Q: The target is a bacterial FHA domain-containing protein, and the binder is a nanobody, numbered sequentially along its chain.

Target sequence: MGAIQVLSGAAAGRTLDLNKDLTTIGKSGGDVAVVTRRPGGYYLTPVEGKPPMLNGRPMDAQAQPLCDHDIVEMAGVRLEFYLKA

Starting nanobody: QVQLQESGGGLVQAGGSLRLSCAASGRTSSLAAVGWFRQAPGKEREFVATIELGSGSAYYTDSVKGRFTISRDNAKNTVYLQMNSLKPDDTAVYYCAASTVIPLRFEKEDSYDYWGQGTQVTVSS

Here is the predicted structure of the unmutated complex.
Amino acid sequence: MGAIQVLSGAAAGRTLDLNKDLTTIGKSGGDVAVVTRRPGGYYLTPVEGKPPMLNGRPMDAQAQPLCDHDIVEMAGVRLEFYLKA
Amino acid sequence: QVQLQESGGGLVQAGGSLRLSCAASGRTSSLAAVGWFRQAPGKEREFVATIELGSGSAYYTDSVKGRFTISRDNAKNTVYLQMNSLKPDDTAVYYCAASTVIPLRFEKEDSYDYWGQGTQVTVSS
């Protein structure tokens, strides 16, 4: 089961369980991405605005697999994706 | 395509309690988070609390922690703000706000797509 922890900003320490097939995060009308749960794992897809940084590299428009402990930066905050036991 | 309606405001003595309700209607399945902001006379609107509708996780501004509790009833499409130990400084118009994405900066007004008309809370000394 995948989750996201917020690492920076007012929400630092907050965790978000990825228990839906689609989880849309960000800032409506601004920078938006979706996390999809697929049989092969979790994928991050930019939807609108500035693409996220994934492990320090800007994403293009394509979905990218999320690996345990990946770092995502978007909408002014840093996030960690991780797999729960 | 979502409408928010606040209720439960009123006049209360310091130390008292009120429960605000925010009823959502329309395309409520698109909502991911609901929050409360407040605006006292002559001041800018400020963040109070927010709840993620899926997880039930709640976040509060420091001045209300331990006194206010935000909760949800997804079957009724309603979010509540239980306000205890009210102080005159809590006097404000309280606004319900909703977002179709899970806001990463939940304290910012521009993270929310839909807003109610506000309900007055007055705490007398």
């Amino acid at each position: 089961m995948g989750a996201i922890q917020v690492l920076s900003g007012a929400a630092a320490g907050r965790t978000l369980d990825l228990n839906k097939d689609l989880t849309t995060i960000g800032k409506s009308g601004g920078d938006v991405a979706v996390v999809t749960r697929r049989p092969g794992g979790y994928y991050l897809t930019p939807v609108e605005g500035k693409p996220p940084m994934l492990n320090g590299r800007p994403m293009d428009a394509q979905a990218q697999p999320l690996c345990d402990h990946d770092i995502v930066e978007m909408a002014g905050v840093r996030l960690e994706f991780y797999l729960k036991a | 395509q979502v409408q928010l309606q606040e209720s439960g405001g009123g006049l209360v003595q310091a130390g008292g309690s009120l429960r605000l309700s925010c009823a959502a209607s329309g395309r409520t399945s698109s909502l991911a988070a609901v929050g409360w902001f407040r605006q006292a006379p002559g001041k800018e609107r400020e963040f109070v609390a927010t709840i993620e509708l899926g997880s039930g996780s709640a976040y509060y501004t420091d001045s209300v922690k331990g006194r206010f509790t935000i909760s949800r009833d997804n079957a009724k499409n309603t979010v509540y703000l239980q306000m205890n130990s009210l102080k005159p400084d809590d006097t404000a118009v309280y606004y319900c706000a909703a977002s179709t994405v899970i806001p990463l900066r939940f304290e910012k007004e521009d993270s929310y797509d839909y807003w109610g008309q506000g309900t007055q809370v007055t705490v007398s000394s």

Where do they meet?

A: The site spans several target strands and neighbouring loops. The binder's CDR3 makes backbone hydrogen bonds with target T24 and G26 and covers a hydrophobic patch formed by I25, M74, V77 and L79, while CDR2 meets target R14. All structures and outcomes here come from computation rather than measurement.

Q: Which better describes the variant with G54D and T100P: a stronger binder than the starting design, or a weaker one?

A: A stronger one, by prediction, so it becomes the parent, the design on which further replacements are made. In CDR2, G54 has no consistent partner, whereas D54 forms a salt bridge with target K20. In CDR3, P100 rests against target S28, which threonine only grazes. Either replacement could supply the gain.

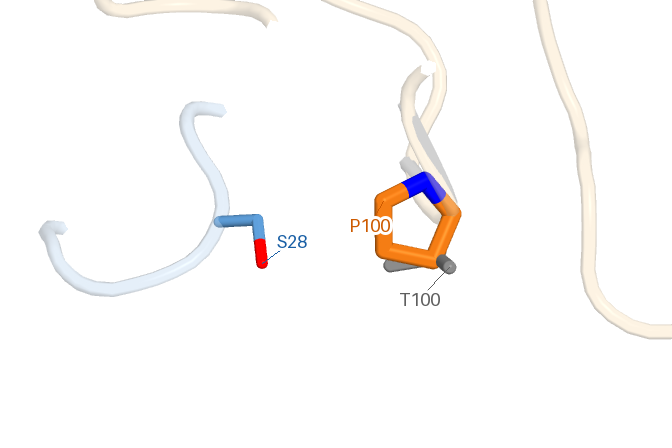
T100P beside target S28, with the old side chain gray, the new one orange and target residues blue. The close-ups each come from a single predicted structure, whose polar contacts are dashed; the discussion ignores those that don't recur across predictions.

Q: Is binding lower or higher after F106L?

A: Predicted binding is higher, and L106 is carried forward. This CDR3 phenylalanine touches target A11 and R14, while leucine keeps only R14. The smaller side chain may fit more easily, but the contacts alone do not explain the improvement.

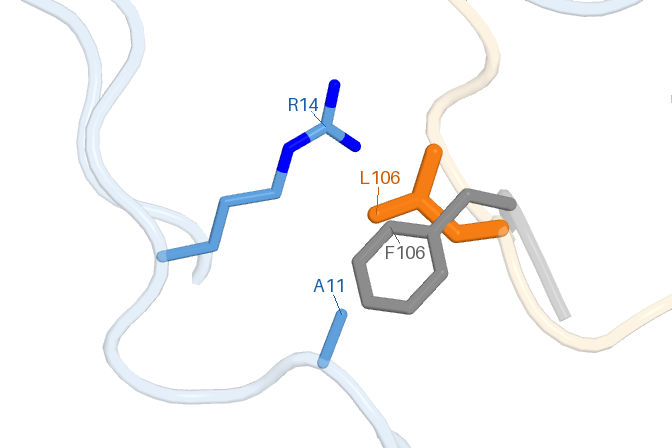
F106L with target A11 and R14.

Q: Relative to the parent, is the L104F variant a tighter or a looser binder?

A: Far looser, as modelled, so leucine stays. L104 in CDR3 nestles among target I25, G26, M74, V77 and L79. With phenylalanine, the binder cannot be placed reliably. A rigid ring may be too bulky for this patch, however hydrophobic it is.

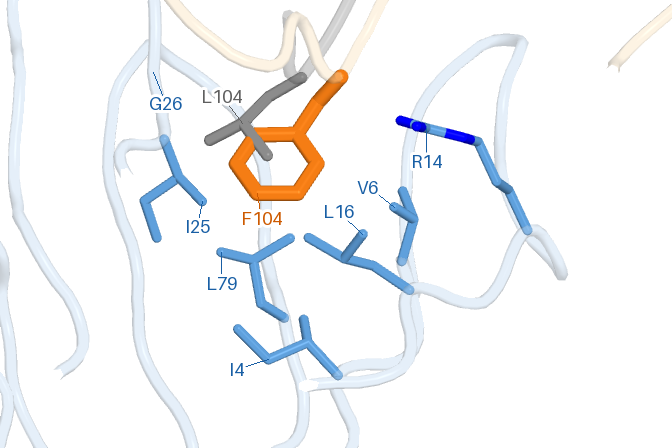
L104F with target residues including L16, I25, G26 and L79.

Q: What would you expect P103K to do to the strength of binding, if anything?

A: It is expected to weaken it greatly, and the parent keeps P103. That CDR3 residue hydrogen-bonds through its backbone to target R14, while the lysine variant has no dependable bound structure. Proline may hold the loop in shape, and a positive charge near R14 may also be unwelcome.

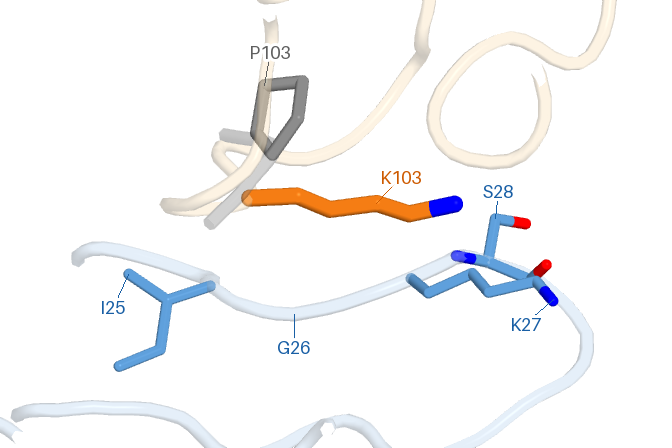
P103K laid onto the parent's pose, with target I25, G26, K27 and S28.

Q: Is the D113L variant a stronger or weaker binder than the parent?

A: Much weaker in the prediction, so it is dropped. D113 in CDR3 hydrogen-bonds to target S28, which a leucine side chain cannot do. Losing that bond is a plausible cause, though the variant's position on the target is too uncertain to tell.

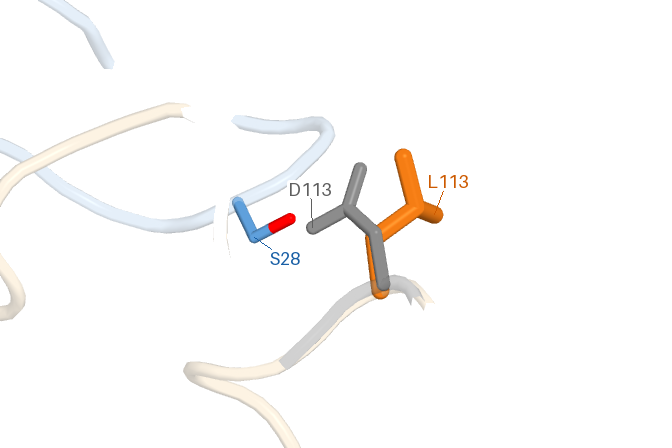
D113L beside target S28.

Q: Which describes the variant with S57G, R105N and L106P: stronger than the parent, or weaker?

A: Stronger, as computed, and it becomes the parent. In CDR3, R105 leans on target V77, whereas N105 hydrogen-bonds to the backbone of target A75. P106 keeps leucine's contact with target R14 and adds A11. Position 57 in CDR2 has no lasting contact either way. Binder Y59 also shifts its hydrogen bond from the backbone of target T15 to that of A10. No single replacement can take the credit.

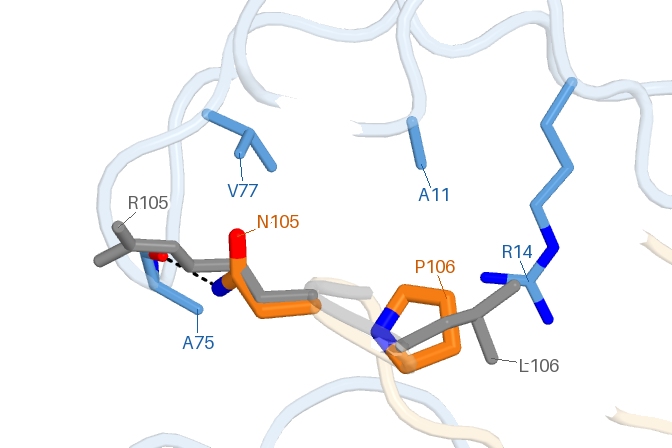
R105N and L106P with target A11, R14, A75 and V77.

Q: Is binding lower or higher after S55R, Y59M and I102V?

A: Much lower, by prediction, so the parent stands. In CDR2, S55 only skims target D17 and N19; R55 reaches T15 and L16 but brings its positive charge close to target R14. M59 lacks tyrosine's hydrogen bond to target A10. In CDR3, the shorter V102 keeps the backbone pairing but loses target L16. Each could contribute.

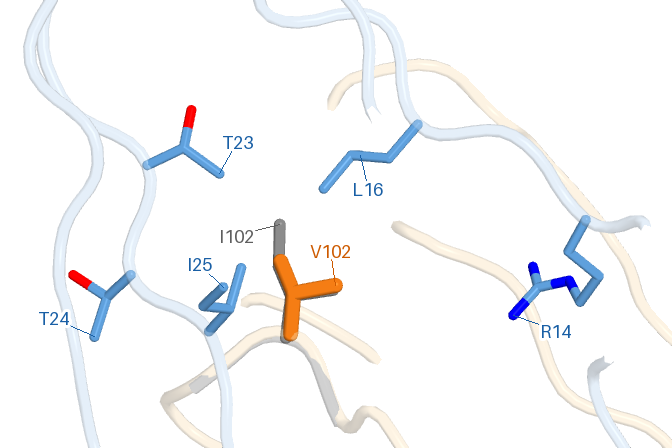
I102V with target R14, L16, T23, T24 and I25.

Q: Is the variant with D54N, N105D and P106Y tighter or looser than the parent?

A: Far looser in the model, and it is set aside. N54 still touches target K20, but D105 loses the bond to the backbone of target A75, perhaps because aspartate lacks asparagine's hydrogen-bond donor. Y106 retains target A11 and gives up R14. These effects cannot be separated here.

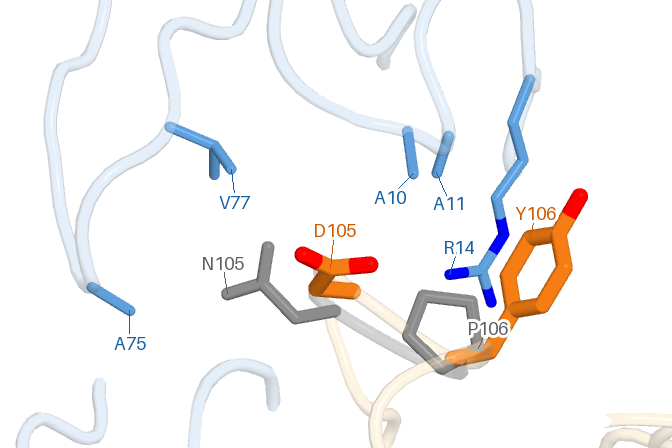
P106Y and N105D with target A10, A11, R14, A75 and V77.

Q: What would you expect from D54N, P103A and L104G together?

A: A large loss of predicted binding, so none is kept. In the parent, these positions meet target K20, R14 and the hydrophobic patch, respectively; the variant yields no trustworthy arrangement. Glycine removes the side chain that fills the patch, and both CDR3 replacements probably make the loop floppier.

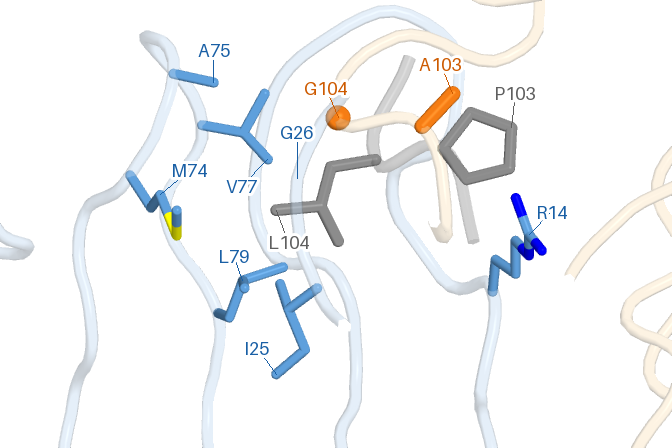
L104G and P103A with target residues including R14, I25, M74 and V77.

Q: Is the variant with Y59M alone stronger or weaker than the parent?

A: Weaker, as predicted, so tyrosine remains. Y59 lies against target A11 and R14 and hydrogen-bonds to the backbone of A10, while methionine keeps only A11. Binder V101 also loses some packing. This suggests that a ring bearing a hydroxyl suits this spot better than a flexible nonpolar chain.

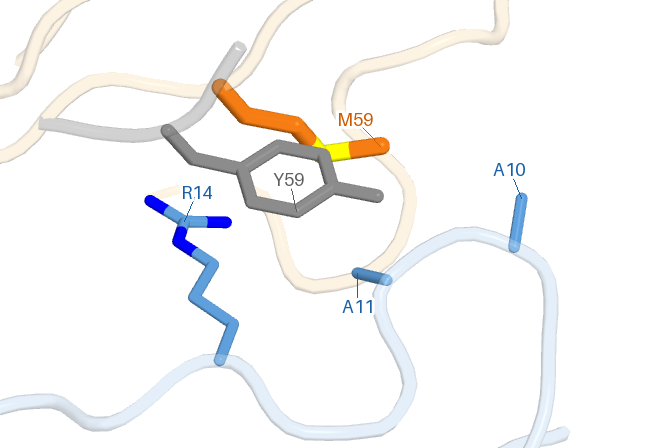
Y59M with target A10, A11 and R14.

Q: Is binding lower or higher after D54A?

A: Neither; computed binding is essentially the same, and the parent keeps D54. Both side chains touch target K20. The earlier salt bridge is already absent in this parent, which may explain why the charge is dispensable.

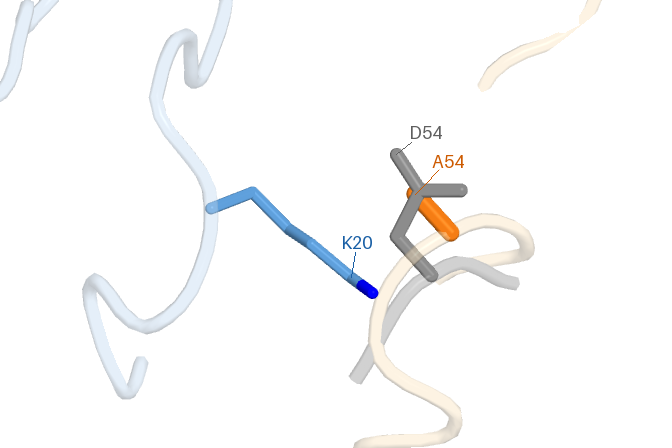
D54A beside target K20.

Q: Relative to the parent, is the variant with D54G and P100T tighter or looser?

A: Neither; predicted affinity roughly matches, so the parent is unchanged. G54 only brushes target K20, while T100 trades proline's packing against target S28 for a hydrogen bond. This undoes the first pair of replacements, so their benefit seems to depend on the surrounding sequence.

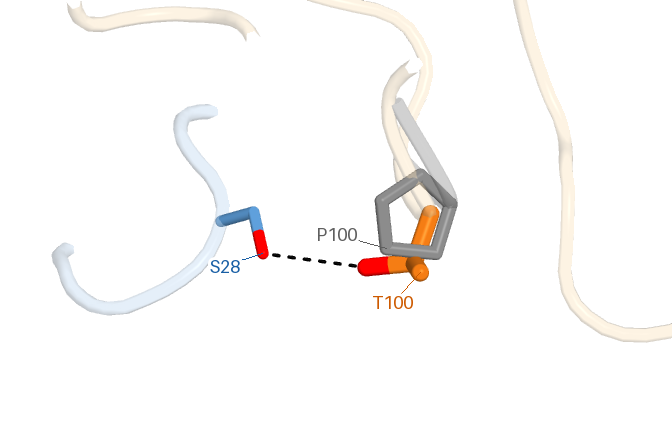
P100T beside target S28.

Q: What would you expect D54G, P100L and P106E to do to binding?

A: Weaken it sharply, according to the prediction, and they are discarded. G54 and L100 hardly reach target K20 and S28, respectively. E106 gains a salt bridge with target R14 but loses A11, and binder Y59 loses its hold on A10 and A11. Since G54 is tolerated alongside T100, suspicion falls on L100, E106 or both.

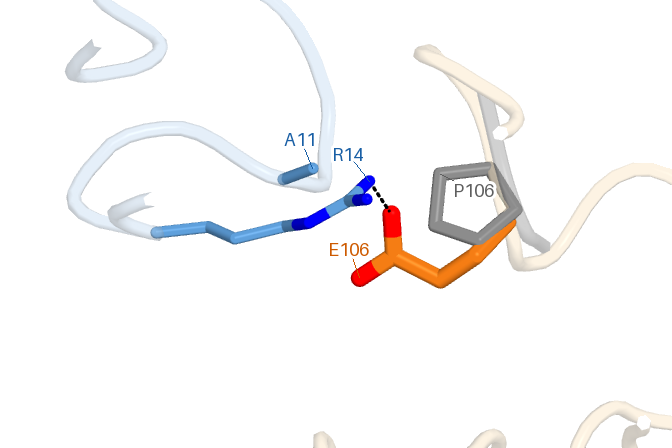
P106E with target A11 and R14.

Q: Is the variant with L104Y and N105A stronger or weaker than the parent?

A: Far weaker, as modelled, so neither is adopted. Y104 covers much of the hydrophobic patch but loses target L79 and the backbone bond with G26. A105 loses the bond to target A75. Poor tolerance of a ring at 104 would agree with L104F, although N105A may share the blame.

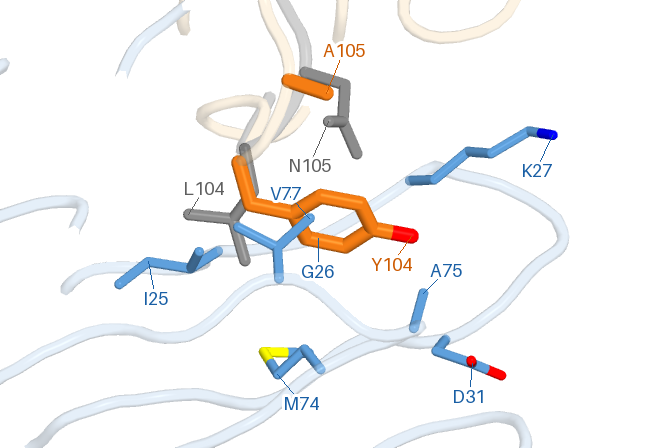
L104Y and N105A with target residues including G26, M74, A75 and V77.

Q: Which better describes the variant with I102F, N105I and D110L: stronger or weaker?

A: Much weaker, by computation, and the parent stays. F102 keeps isoleucine's contacts and adds target R14. I105 exchanges the hydrogen bond to target A75 for contact with V77, and L110 in CDR3 forfeits the salt bridge with target K27. The added hydrophobic bulk apparently fails to make up for the lost polar bonds, though no replacement is isolated.

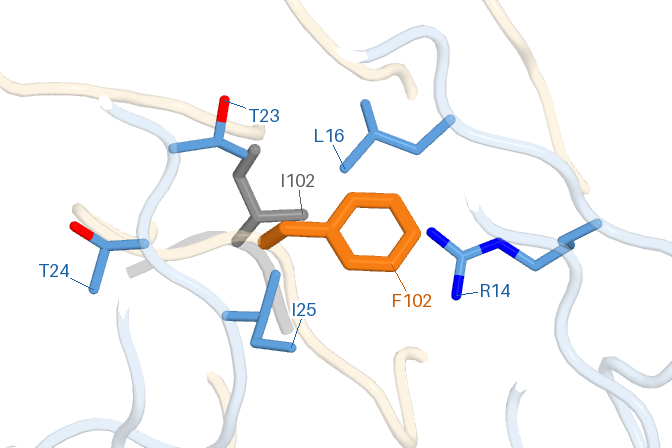
I102F with target R14, L16, T23, T24 and I25.

Q: Is binding lower or higher after P100S and L104I?

A: Lower in the prediction, so both are left out. S100 hydrogen-bonds to target S28 in place of proline's packing. I104 holds most of leucine's contacts but misses target A75, while binder V101 and I102 both lose target I25. Branching closer to the backbone may disturb the loop, but serine could also matter.

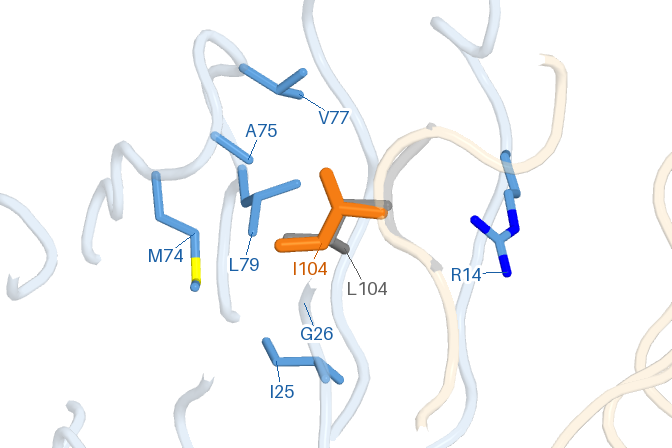
L104I with target residues including I25, G26, M74, A75, V77 and L79.

Q: Which design comes out best overall?

A: The one carrying G54D, S57G, T100P, R105N and F106P, the last reached by way of leucine. It is predicted to bind far better than the start, with a confidently modelled interface.

Final sequence: QVQLQESGGGLVQAGGSLRLSCAASGRTSSLAAVGWFRQAPGKEREFVATIELDSGGAYYTDSVKGRFTISRDNAKNTVYLQMNSLKPDDTAVYYCAASPVIPLNPEKEDSYDYWGQGTQVTVSS

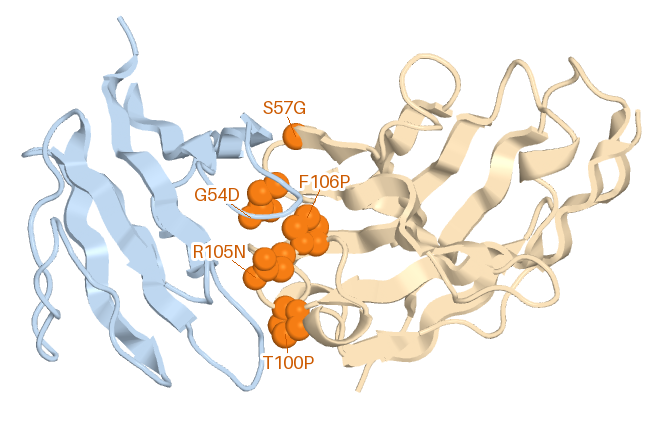
The final complex, with the target pale blue, the binder pale orange and side chains that differ from the start as orange spheres.

Q: What does this target want from a binder?

A: The predictions favor a CDR3 that pairs its backbone with target T24 and G26, with I102 reaching target L16 and leucine at 104 filling the hydrophobic patch. Around that core, they favor proline at 103, tyrosine at 59 and an aspartate at 113 that bonds to target S28. Binder N105, P106 and an acidic D110 facing target K27 also look useful, though their evidence, like that for I102, comes from combined replacements. Position 54 needs no charge, and 100 appears to accept proline or threonine. The predictions argue against aromatic rings at 104, lysine at 103, and nonpolar replacements that remove hydrogen bonds around the core.